Nanobody against a Brachybacterium PqqD-family chaperone, edit by edit at the interface

The residue to look at first is a phenylalanine on a target helix, the only phenylalanine in the patch where this nanobody sits. Small, mostly nonpolar residues surround it, a strand edge runs alongside, and a few charged and polar groups mark the rim. The target is a PqqD family peptide modification chaperone from an unclassified Brachybacterium, possibly one domain of a longer protein. Every structure and every outcome below was computed; nothing was measured in an assay.

Target sequence: MTRLRLARIVREVDGDDLWIGAVPHGPILHVEGAGAMVLAVLEGRDPLTVTDPAVGALREAPLPAPGDRPVLTAAQIVDALAADIPDLPEEADASIRDFLAQLRAAGILEVLVEADGGRA
Starting nanobody: QVQLQESGGGLVMTGGSLRLSCAVSGRLRNNAIMAWFRQAPGKEREFVSGMVWTGWISYSADSVKDRFTISRDKTKNTVYLQMNSLKPEDTAVYYCAAKVGDSADLSTSESDFDYWGQGTQVTVSS

Numbering is sequential along each chain, not an antibody scheme. The phenylalanine is the target's F99. In the starting design, W56 in CDR2 lay against F99, A34, G35, S95, I96 and E32, and its backbone paired with that of E32. I57 sat on L29 and F99, S58 paired backbone to backbone with H30, and Y59 covered L29. V52 rested on Q102. From CDR3, A104 met A101 and Q102, and L106 met L29 and Q102. Each variant below was made from the template, meaning the best design so far.

With Y59G and D105H taken on together, the binder's engagement with the target was predicted to be badly impaired, so the template stayed as it was. Y59 had covered the target's L29, while D105 had only grazed A105. The complex could not be placed with confidence, so the new contacts can't be read. Glycine has no side chain to cover a leucine, which may be part of the problem, but the two edits weren't separated.

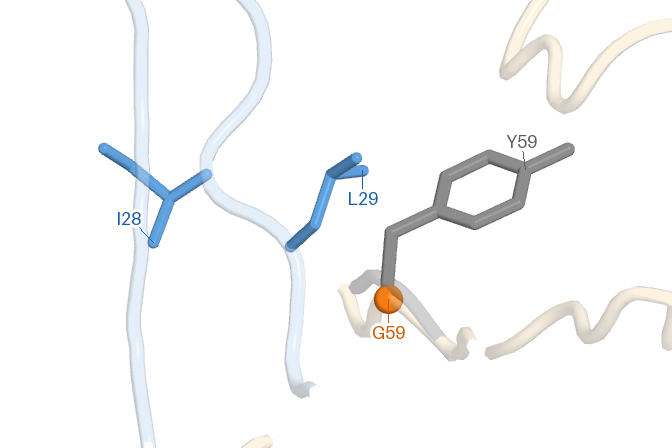
Close-up of Y59G near target residues I28 and L29, with the old side chain gray, the new one orange and the target's residues blue. The close-ups each come from a single predicted structure, whose polar contacts are dashed; the discussion ignores those that don't recur across predictions.

The next variant modeled W56F with A104S, and the pair appeared to impair binding to the target severely. The template was kept. F56 held the backbone pairing with E32 and still met A34, G35, S95 and F99, but its side chain no longer reached E32 or I96. S104 kept its neighbor's contacts with A101 and Q102. Phenylalanine is smaller than tryptophan, which fits the shorter reach, yet so modest a loss of contact doesn't fully explain so large a predicted drop.

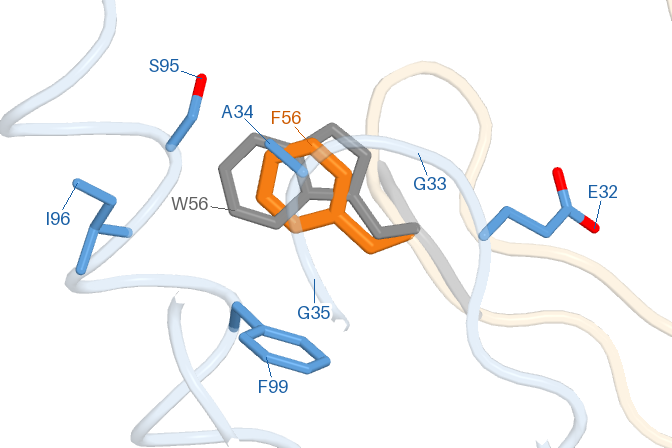
Close-up of W56F from the variant with A104S, with target residues E32, G33, A34, G35, S95, I96 and F99.

M34L with W56F came next, and the model put affinity for the target far lower than before. The template didn't change. Residue 34 is in CDR1 and had no steady contact with the target as either methionine or leucine. F56 kept its backbone pairing with E32 and lay on A34, S95 and F99, losing the side-chain contacts with E32, G35 and I96. The smaller ring probably covered less of the patch, though an indirect effect of M34L can't be excluded.

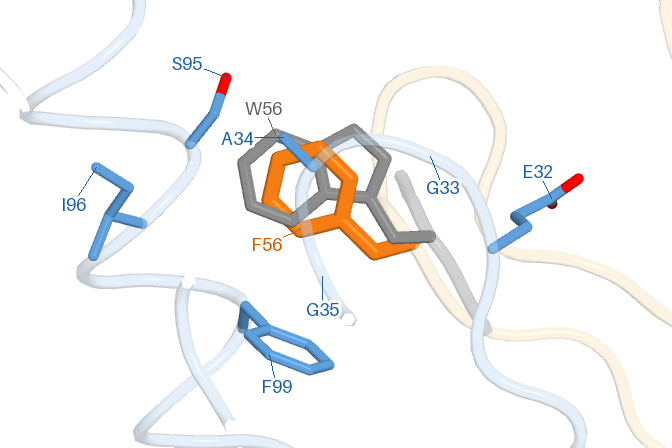
Close-up of W56F from the variant with M34L, with target residues E32, G33, A34, G35, S95, I96 and F99.

V52I plus W56F was a predicted loss for binding, and a large one, so the same template went forward. V52 had rested on the target's Q102, and W56 on the patch around F99. No trustworthy arrangement of the two proteins emerged, so neither new side chain can be assigned contacts. Isoleucine is bulkier than valine and may have fitted less well against Q102, but that is a guess with W56F present too.

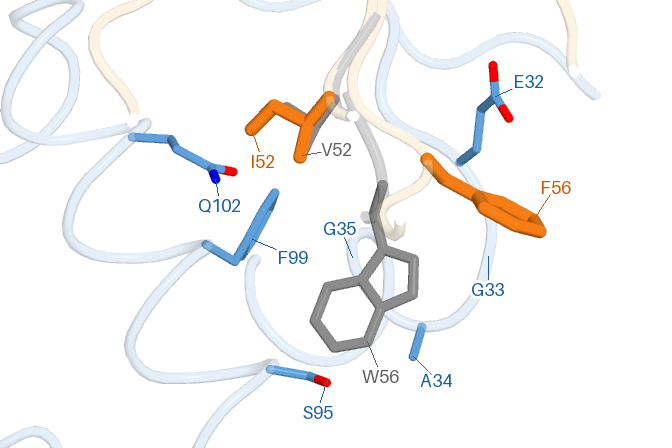
Close-up of V52I and W56F, the variant laid onto the earlier design's pose, with target residues E32, G33, A34, G35, S95, F99 and Q102.

For the variant carrying W56F and D105E, the predicted binding affinity declined sharply, and the template was retained. D105 had made only a slight contact with the target's A105, and glutamate keeps the same negative charge on a longer side chain. The modelled pose was too uncertain to show what either new residue did. The contacts give no firm reason here.

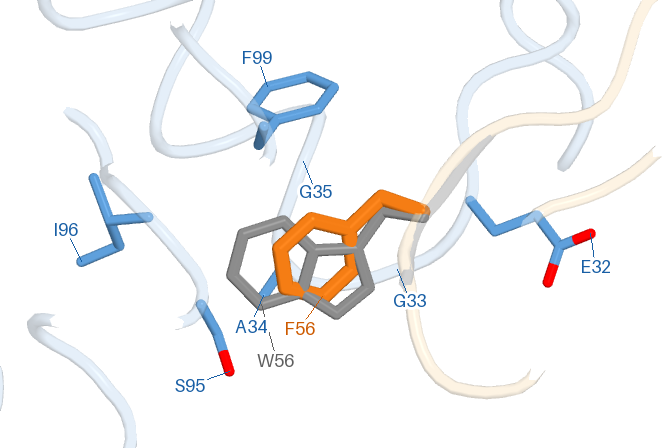
Close-up of W56F from the variant with D105E, with target residues E32, G33, A34, G35, S95, I96 and F99.

The I57T and S58A substitutions together were predicted to reduce affinity for the target by a wide margin, leaving the template in place. I57 had packed against L29 and F99, and S58 had paired through its backbone with H30. Neither contact could be confirmed afterwards, because the placement was unreliable. Threonine is more polar than isoleucine, a plausible mismatch for two nonpolar neighbors, though S58A may have contributed.

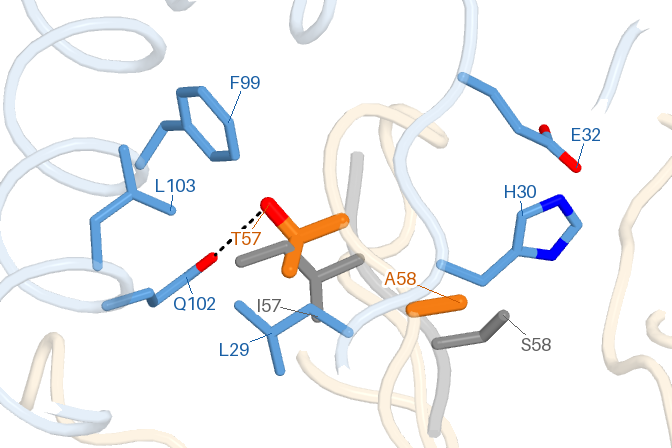
Close-up of I57T and S58A, with target residues L29, H30, E32, F99, Q102 and L103.

With W56Y and Y59P in the binder, engagement with the target was again expected to be strongly impaired, and the template stood. The first edit kept an aromatic ring against the F99 patch but added a hydroxyl; the second replaced the side chain over L29. No dependable pose came out. Proline is rigid and may have disturbed the strand pairing next door at S58, but the variant can't say which edit mattered more.

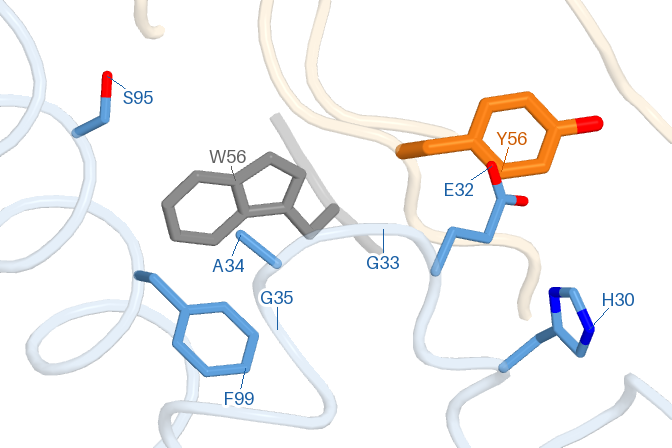
Close-up of W56Y, the variant laid onto the earlier design's pose, with target residues H30, E32, G33, A34, G35, S95 and F99.

V52Q was modeled together with D105W, and the combination appeared to impair binding to the target heavily. The template was unchanged. V52 had sat on the target's Q102, and D105 had only brushed A105. The new contacts are unreadable for want of a confident complex. Both replacements are larger than the originals, so crowding is one possible reading, no more than that.

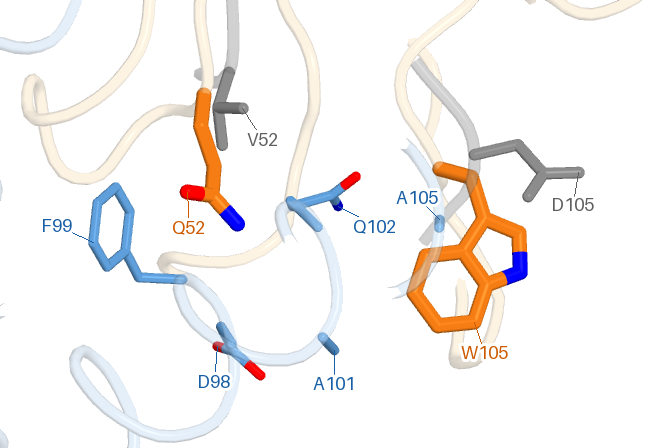
Close-up of V52Q and D105W, with target residues D98, F99, A101, Q102 and A105.

I57D with Y59F was the following variant, and the model put affinity far below the template's, which therefore stayed. I57 had lain on L29 and F99, and Y59 on L29. The interface could not be resolved with any confidence. Aspartate brings a negative charge to a spot that had met two nonpolar side chains, a likely reason for trouble. Y59F removes only a hydroxyl, but its share remains unknown.

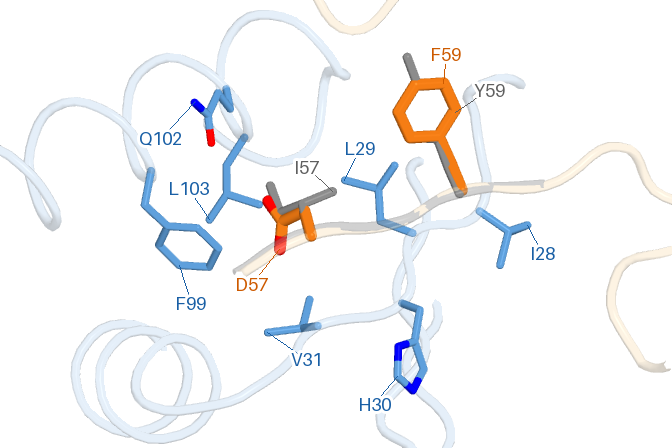
Close-up of I57D and Y59F, the variant laid onto the earlier design's pose, with target residues I28, L29, H30, V31, F99, Q102 and L103.

T54N plus S107G was a predicted gain for binding, and this variant became the new template. T54 had no steady contact, whereas N54 lightly touched the target's S95. Residue 107 in CDR3 made no steady contact before or after. Elsewhere, N31 came to rest on D98 and I57 on Q102, while the W56 side chain let go of E32 but kept its backbone pairing there. Asparagine's polar side chain plausibly suits S95, though the edits weren't tested apart.

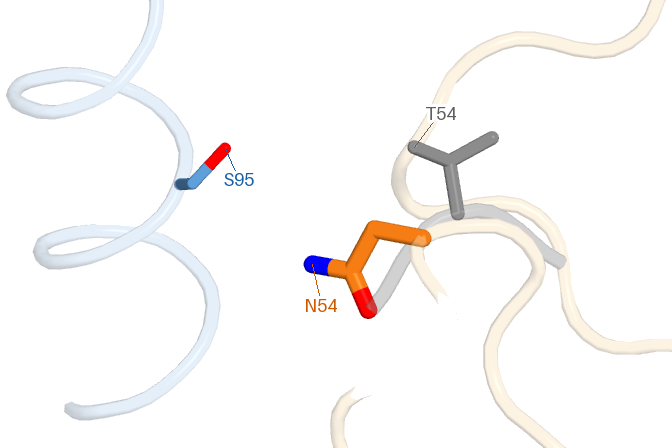
Close-up of T54N near target residue S95.

For the variant with S58N and Y59E, the predicted binding affinity fell steeply, so the template carrying N54 and G107 was kept. S58 had paired through its backbone with H30 and made further hydrogen bonds to H30 and E32, while Y59 lightly touched I28 and L29. What replaced those contacts is unclear, as the pose was not reliable. A charged glutamate beside nonpolar I28 and L29 looks unfavorable, but S58N changed a hydrogen-bonding position at the same time.

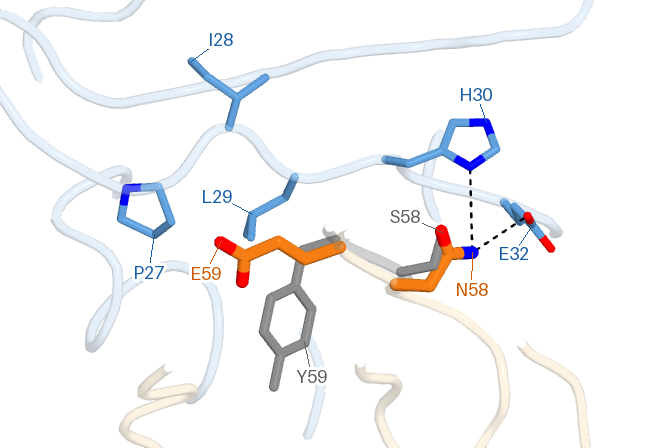
Close-up of S58N and Y59E, with target residues P27, I28, L29, H30 and E32.

The N30S and V52T substitutions together were predicted to enhance affinity for the target, and both were carried forward. N30 in CDR1 had only skimmed E91; S30 formed a hydrogen bond to D98. T52 touched Q102 more lightly than V52 had, and I57 lost its contact with Q102. A small hydroxyl side chain is a good partner for an acidic residue, so the new bond to D98 may account for some of the gain, without proving that V52T was idle.

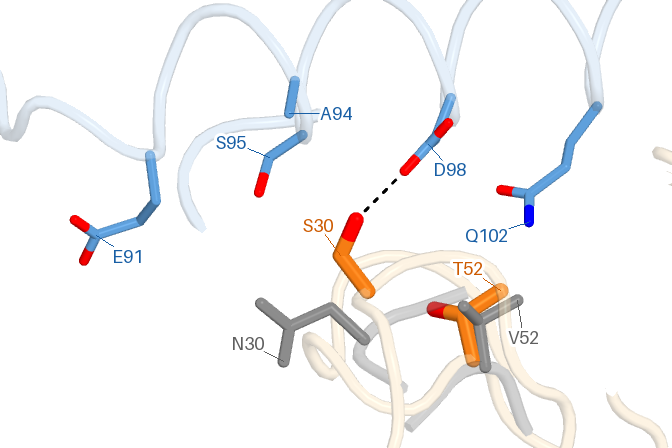
Close-up of N30S and V52T, with target residues E91, A94, S95, D98 and Q102.

With W56M and G107S taken on, the binder's engagement with the target was predicted to be enhanced, and this became the template. M56 kept the backbone pairing with E32 and lay on A34, G35, S95 and F99, giving up only I96. S107, back to the starting residue, still had no steady contact. N31 gained a hydrogen bond from its backbone to D98, T52 packed more fully on Q102, and N54 did so on S95. Methionine is nonpolar and flexible, which may let it settle on this patch without a ring.

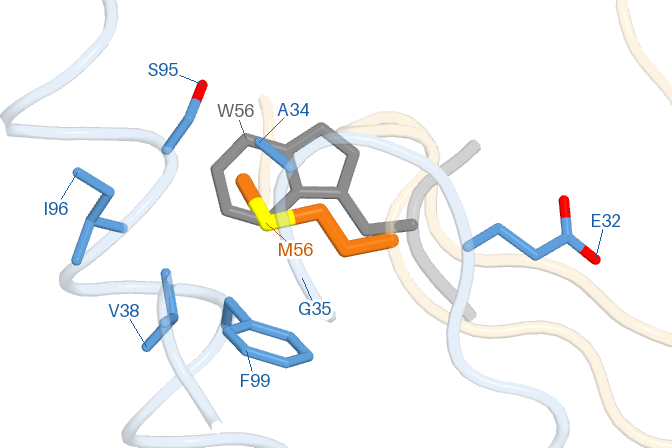
Close-up of W56M, with target residues E32, A34, G35, V38, S95, I96 and F99.

What was modeled next was N31T with L106V, and the pair appeared to impair binding to the target greatly, so the template with M56 was kept. The N31 backbone had hydrogen bonds to D98 and Q102; T31 still lay on D98 but lost both. L106 had packed on L29 and Q102, whereas V106 made only light contact with P27, L29 and A106. N54 also lost its packing on S95, and S58 a hydrogen bond to H30. Valine is shorter than leucine, which fits the weaker cover at 106, but the blame can't be divided.

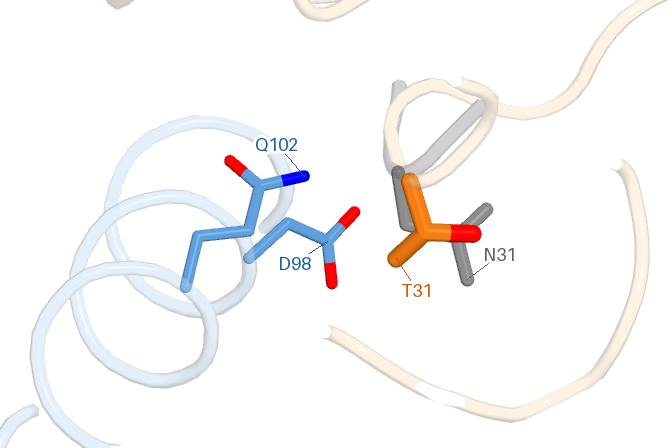
Close-up of N31T, with target residues D98 and Q102.

T52E and D105E were then combined, and the model put affinity for the target much lower than before, leaving the template alone. T52 had packed on Q102, and D105 had barely met A105. The complex was not placed confidently enough to follow either glutamate. E52 is larger than threonine and negatively charged, so it may have suited the space by Q102 poorly.

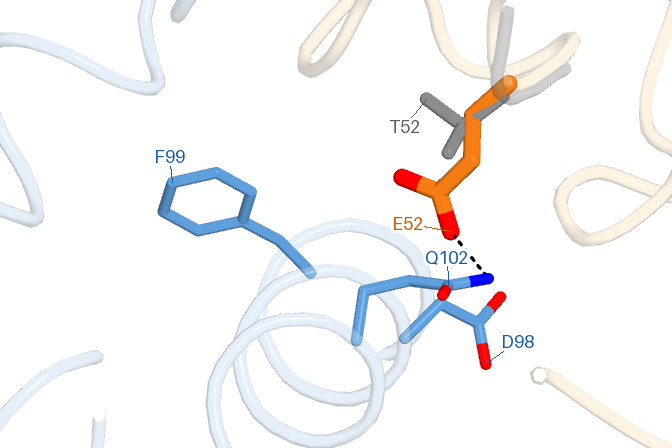
Close-up of T52E, with target residues D98, F99 and Q102.

S30Y with Y59F was a predicted loss for binding, again a large one, and the template was not replaced. S30 had a hydrogen bond to D98; Y30 gave that up and lay against E91 instead. F59 still covered L29, and M56 lost its contact with A34. The lost bond to D98 is the clearest change and a reasonable suspect, since tyrosine is far bulkier than serine, though Y59F was not tested alone.

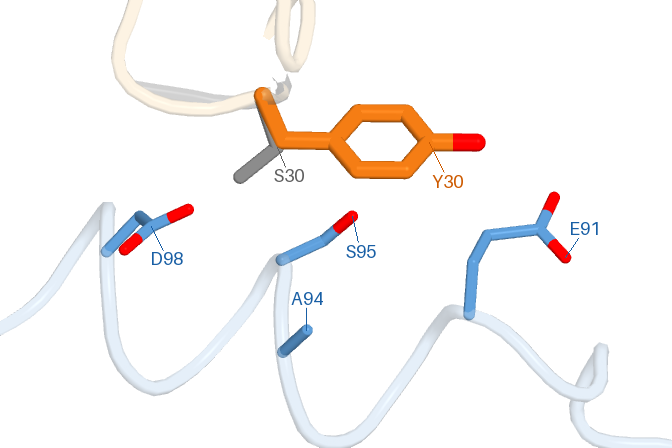
Close-up of S30Y, with target residues E91, A94, S95 and D98.

The best design overall was therefore the variant that brought in W56M and G107S. It differs from the start by N30S, V52T, T54N and W56M, and was predicted to bind far better than the start, with a confidently modelled interface.

Final nanobody: QVQLQESGGGLVMTGGSLRLSCAVSGRLRSNAIMAWFRQAPGKEREFVSGMTWNGMISYSADSVKDRFTISRDKTKNTVYLQMNSLKPEDTAVYYCAAKVGDSADLSTSESDFDYWGQGTQVTVSS

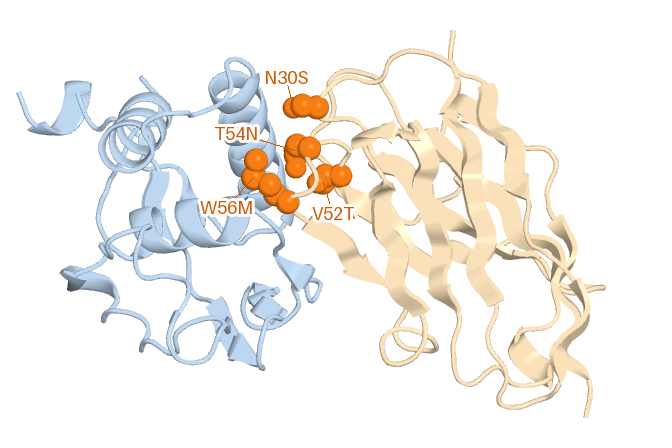
The whole final complex, target pale blue and binder pale orange, with the side chains that differ from the start as orange spheres.

So what does this target want? The predictions favor a CDR2 that pairs by backbone with E32 and H30 while laying nonpolar side chains over L29 and F99. At 56, methionine fared well in a later template, while phenylalanine and tyrosine fared badly in the original one, always with companion edits. Keep isoleucine at 57: threonine and aspartate both came with large predicted losses. Keep serine at 58 and tyrosine at 59, with less certainty, since no edit there was tried alone.

Around that core, small polar side chains look best: serine at 30 for D98, threonine at 52 for Q102 and asparagine at 54 for S95. Keep N31, whose backbone bonds to D98 and Q102, and L106, which covers L29 and Q102. Avoid bulk at 30 and 52, and avoid acidic side chains at 52, 57 and 59. Position 105 offers little to build on, as histidine, glutamate and tryptophan all appeared only in losing pairs, and 107 never touched the target steadily. These are leanings from paired edits, so testing each one singly would be the natural next step.